# Substitutions in a minibinder against an EthD family reductase

The target is an EthD family reductase from Actinomycetota.

Target sequence: MIRVFVLYPEPPDQERYEQHVELSRREVPHATIRHGRIFGSPQGEPDFAYYFEYEFPDRDAFRASEGGLSKAAEDANAMGIDFRVFFASVQ

Starting binder sequence: NFKGVRVRVTVRVEGREHSLIVPLDDVGEAKRIVERELSEYSGERILIAYFEVLRQMQRIRRALAQ

This is the structural model for those sequences.
């Protein structure tokens, strides 16, 4: 199982963000997408305000999604918000 | 407005540093540059490198817009 984590340091404009979510579901249809607001951290105010996660059942599904993931990443870039991306395998 | 602006970005792939020159205003061309210059690597490595290039481009855009 493969997960792609995206962390946003600032809350995005809500309307634009909803468009991004819709695009991501359309372009990456084989991923389970989960996203939400980060509401706290033990270190005080969280360094990130939102998370966005893609879950793929295996590496084949992940590799087959390269085009859709690229389009989703390009849209995230177009939102103009700094972001961090991590690629992980579930053990 | 970053029309015609090109920047140098550095990415690390499998322990090696690669220096790429990419346009700030054209993510499609930036993707093609990454794919061409890192063609020795697997598709997964190229995708990860492309995401890092996008991140660096955005950080530079934000810095220049202030």

All structures and binding effects described here are predicted by computation rather than measured in a laboratory.

## Step 1: K31G

Here K31G is examined, and it diminishes predicted binding. K31, in the binder's first helix, only grazes the target's S70 and E74, yet the glycine variant cannot be placed on the target reliably. Glycine may loosen the helix, or the lost charge near E74 may matter. The starting design remains the incumbent, the best so far.

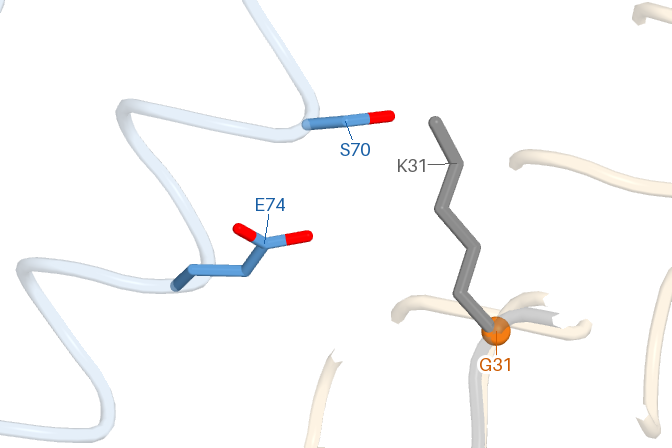
K31G laid onto the earlier design's pose, with the old side chain in gray, the new residue in orange and the target's S70 and E74 in blue. These views use one predicted model apiece and draw its polar contacts as dashes; the text follows the consensus of the predictions, so the two can differ.

## Step 2: F51I and Q58N

Introduce F51I and Q58N, both in the binder's second helix, and you get a large improvement in predicted binding. I51 keeps phenylalanine's contacts with the target's A73, V85 and F87 but loses L69. The shorter amide at position 58 hydrogen-bonds to the target backbone at I81 instead of G80.

Elsewhere, binder K31 gains a hydrogen bond to target S70 and a salt bridge to E74, while binder L54 loses a backbone hydrogen bond to target N77. Neither substitution can be credited alone, and both enter the new incumbent.

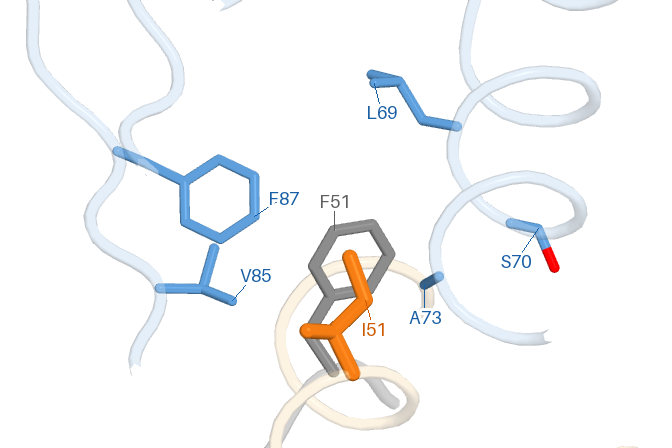
F51I beside the target's L69, S70, A73, V85 and F87.

## Step 3: L47A

If L47A is made, binding is probably compromised. This second-helix leucine lies against the target's E66, L69 and S70, whereas alanine reaches only E66. Binder K31 also loses both its new interactions. A methyl group seems too small to cover this stretch of target helix, so L47 stays.

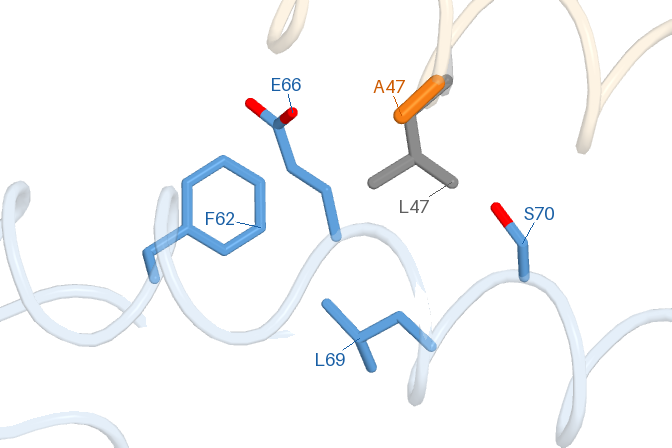
L47A with the target's F62, E66, L69 and S70.

## Step 4: R62K

From what the model says, R62K likely has little effect on binding. Near the binder's C-terminus, lysine keeps the hydrogen bond to the target's G80 backbone but gives up arginine's salt bridge to E10 and contact with D82. Binder N58 and R61 lose hydrogen bonds too. The contacts do not explain why this costs so little. The incumbent keeps R62.

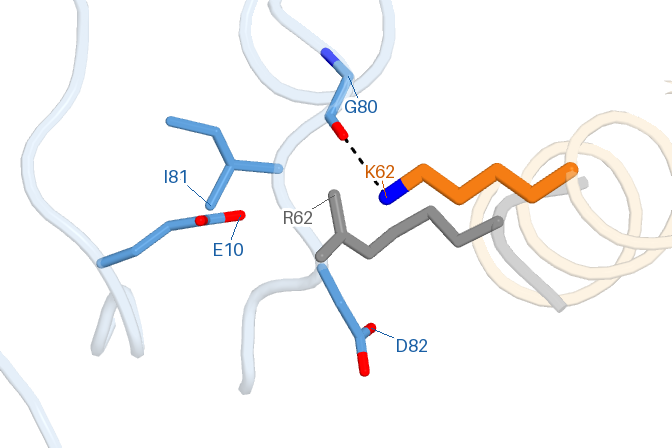
R62K near the target's E10, G80, I81 and D82.

## Step 5: R55Y and R62V

The predicted outcome of R55Y with R62V is a less stable complex. In the second helix, Y55 replaces a like-charge encounter with the target's R84 by a hydrogen bond, though it loses contact with F83. V62 makes no lasting contact, forfeiting the links to target E10, G80 and D82. That loss may outweigh any relief at position 55, but the effects are not separated. Neither substitution is kept.

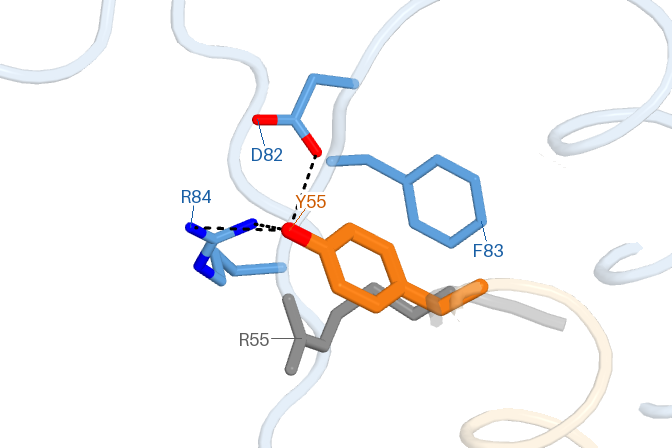
R55Y beside the target's D82, F83 and R84.

## Step 6: L47Y and R61Q

My read on L47Y with R61Q is a large loss in predicted affinity. The variant has no dependable bound structure, leaving only the old contacts as a guide. Tyrosine may be too bulky where leucine meets the target's E66, L69 and S70, and glutamine may miss the hydrogen bond that R61 makes to target N77. The incumbent stands.

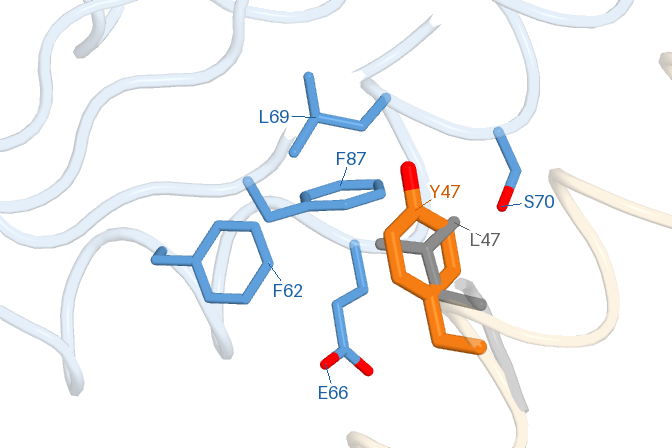
L47Y with the target's F62, E66, L69, S70 and F87.

## Step 7: L54K

Here L54K is examined, and computed binding is greatly diminished. Midway along the second helix, L54 rests against the target's A73, E74 and N77. With lysine, the model settles on no trustworthy arrangement. The nearby glutamate might seem to invite a positive charge, but the position more likely needs nonpolar packing. L54 is retained.

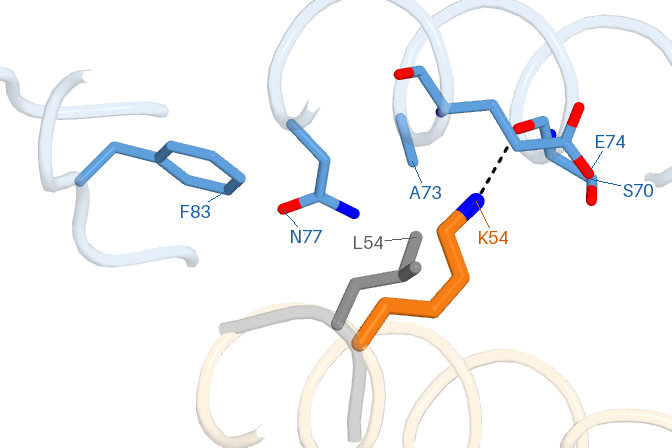
L54K among the target's S70, A73, E74, N77 and F83.

## Step 8: L54Q

Introduce L54Q and you get a steep decline in predicted binding. Again the binder's placement is uncertain. Glutamine is neutral, so charge alone cannot explain both results at this position. Both substitutions put a polar group where leucine covers the target's A73, and shedding water there may be costly. The incumbent is unchanged.

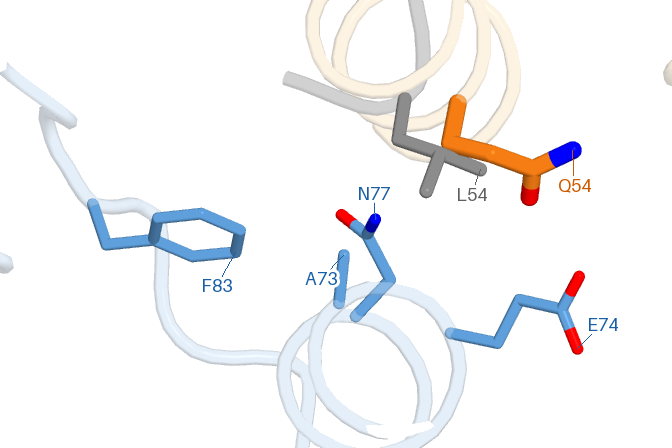
L54Q among the target's A73, E74, N77 and F83.

## Step 9: G43S

If G43S is made, binding is probably improved. Early in the second helix, glycine hardly reaches the target's E66, while serine forms a hydrogen bond with it. A small hydroxyl-bearing side chain plausibly suits this carboxylate because it adds a polar partner with little bulk. S43 joins the incumbent.

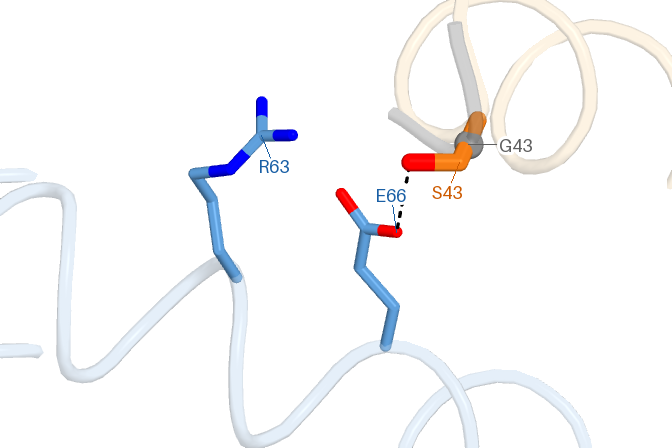
G43S near the target's R63 and E66.

## Step 10: I51W

According to the model, I51W likely enhances binding. Tryptophan keeps isoleucine's contacts with the target's A73, V85 and F87 and adds V6, A72 and F83. Its broad ring appears to fill a hydrophobic pocket between the target's helix and strands more completely. Binder L47 and Y50 gain contacts with target F62 and S70, respectively, although binder K31 loses its hydrogen bond to S70. W51 is carried forward.

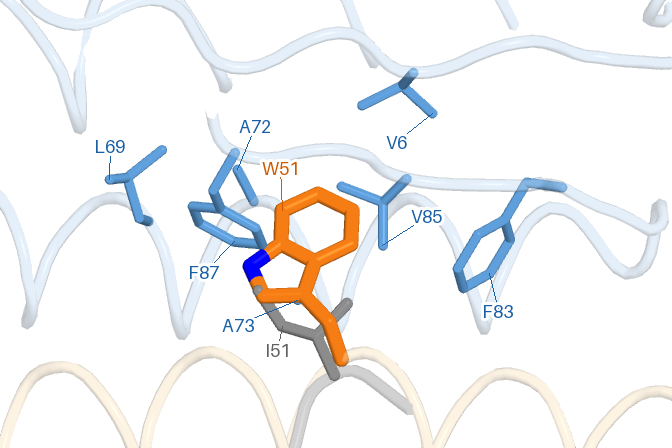
I51W with the target's V6, L69, A72, A73, F83, V85 and F87.

## Step 11: K31T

The computed outcome of K31T is a strongly destabilized complex. In the incumbent, lysine merely brushes the target's S70 and E74. Threonine brushes only E74, and binder R62 gains a contact with target I81. These small shifts do not explain so large a drop. Lost positive charge or threonine's poorer fit in helices may contribute. K31 stays.

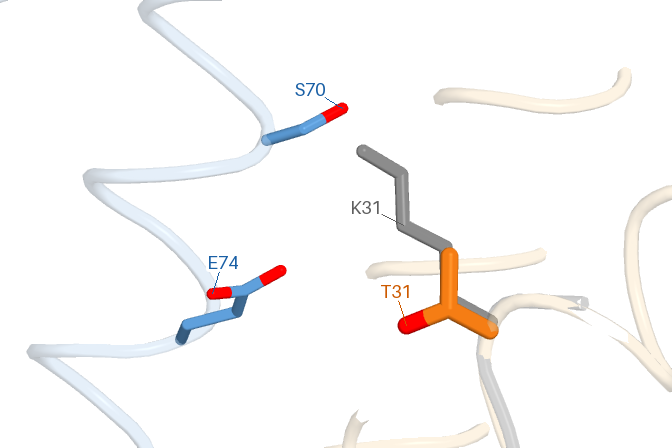
K31T beside the target's S70 and E74.

## Step 12: N58E

My read on N58E is probably a large loss in affinity. Glutamate still touches the target's G80, but the hydrogen bond to the I81 backbone disappears. Asparagine's amide can donate a hydrogen bond and a carboxylate cannot, which may be what this target loop needs. A negative charge near target D82 could add to the cost. The incumbent keeps N58.

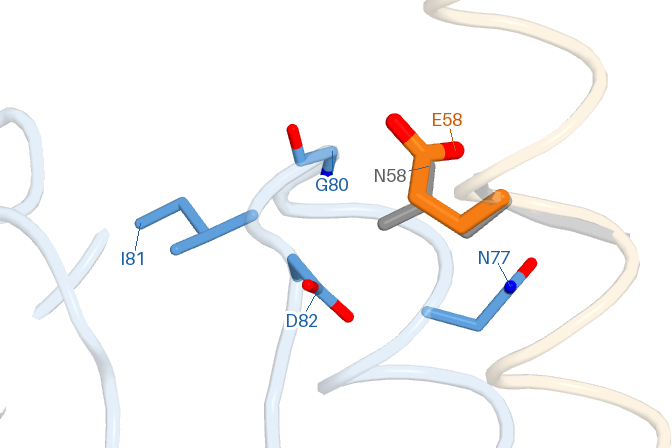
N58E with the target's N77, G80, I81 and D82.

## Step 13: Y50F and W51I

Here Y50F and W51I are examined together, and they diminish modelled binding. Without its hydroxyl, binder position 50 loses the hydrogen bond to the target's E74, along with its contact with S70. Next door, isoleucine gives up target V6, A72 and F83, though binder K31 regains its polar interactions. Reversing step 10 could account for the decline by itself, so the hydroxyl's worth remains uncertain. Neither substitution is adopted.

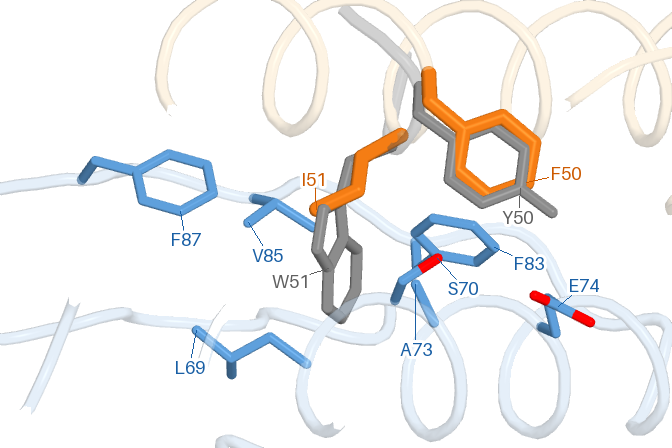
Y50F and W51I with the target's L69, S70, A73, E74, F83, V85 and F87.

## Step 14: K31E and S43A

Introduce K31E and S43A and you get a sharp decline in predicted binding. E31 gains a hydrogen bond to the target's S70 but brings negative charge toward E74. A43 cannot make serine's hydrogen bond to target E66. Either could be responsible, and a new hydrogen bond evidently does not guarantee a better design. The incumbent holds.

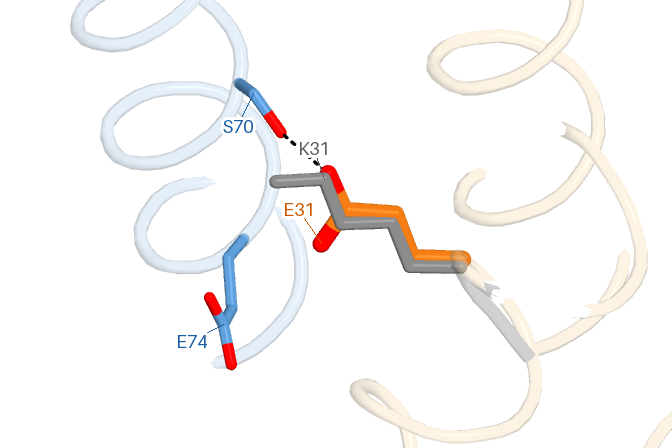
K31E beside the target's S70 and E74.

## Step 15: Y50R and L54F

If Y50R and L54F are made, binding is expected to be severely compromised. R50 hydrogen-bonds to the target's S70 but loses tyrosine's packing and its hydrogen bond to E74, with no salt bridge in return. F54 touches the same target residues as leucine, A73, E74 and N77, though its rigid ring may fit less well. The blame cannot be divided, and both are set aside.

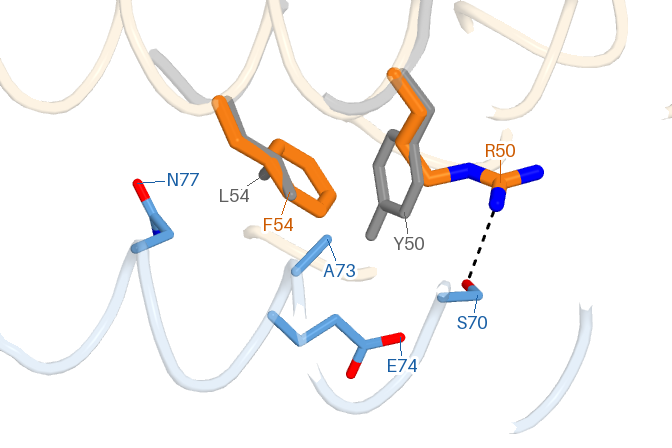
Y50R and L54F with the target's S70, A73, E74 and N77.

## Step 16: S43Y and N58R

From what the model says, S43Y with N58R likely diminishes binding greatly. No reliable complex emerges, so the new contacts are unknown. Both substitutions replace compact hydrogen-bonding residues with much larger ones, which may crowd the target's E66 and its loop at G80 and I81. Neither is kept.

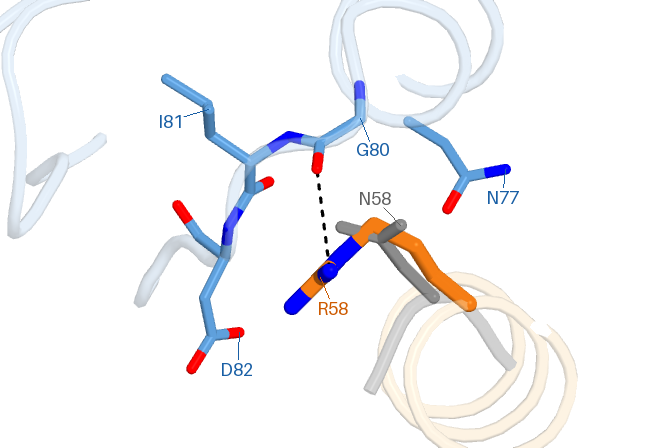
N58R near the target's N77, G80, I81 and D82.

## The resulting design: G43S, F51W and Q58N

The best design overall is the incumbent from step 10. Its predicted binding is far better than that of the start, and its interface is modelled with confidence.

Final binder sequence: NFKGVRVRVTVRVEGREHSLIVPLDDVGEAKRIVERELSEYSSERILIAYWEVLRQMNRIRRALAQ

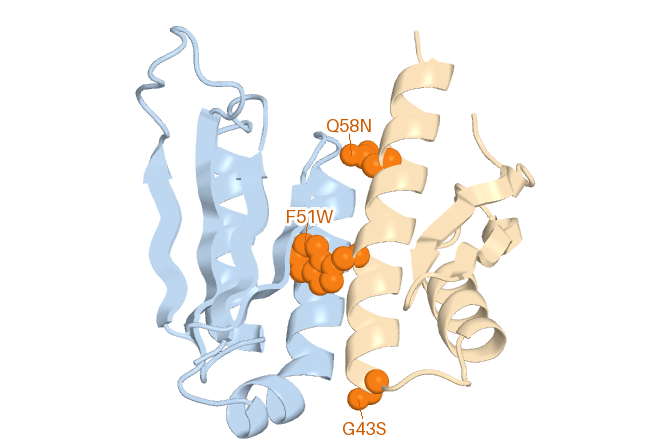
The whole final complex, with the target in pale blue, the binder in pale orange and the side chains changed by G43S, F51W and Q58N as orange spheres.

## What this target wants from a binder

The predictions favor an interface carried by the binder's second helix, with a hydrophobic center. Tryptophan at position 51 reaches between the target's helix and strands, while leucines at 47 and 54 lie along the target's helical surface from F62 to N77. Binder Y50 adds packing and a hydrogen bond to target E74, although its contribution is never isolated.

Around that center, the favored designs carry compact hydrogen-bond donors: serine at 43 for the target's E66, and asparagine at 58 for its I81 backbone. Arginine and lysine fare about equally at binder position 62, near the target's acidic E10 and D82. Lysine is preferred at 31 in the first helix, despite its slight contact.

The predictions argue against polar residues at binder position 54, alanine at 47, glutamate at 58, and glycine or threonine at 31. Bulky replacements at 43, 47, 54 and 58, and valine at 62, also look unpromising, though that evidence comes only from paired substitutions.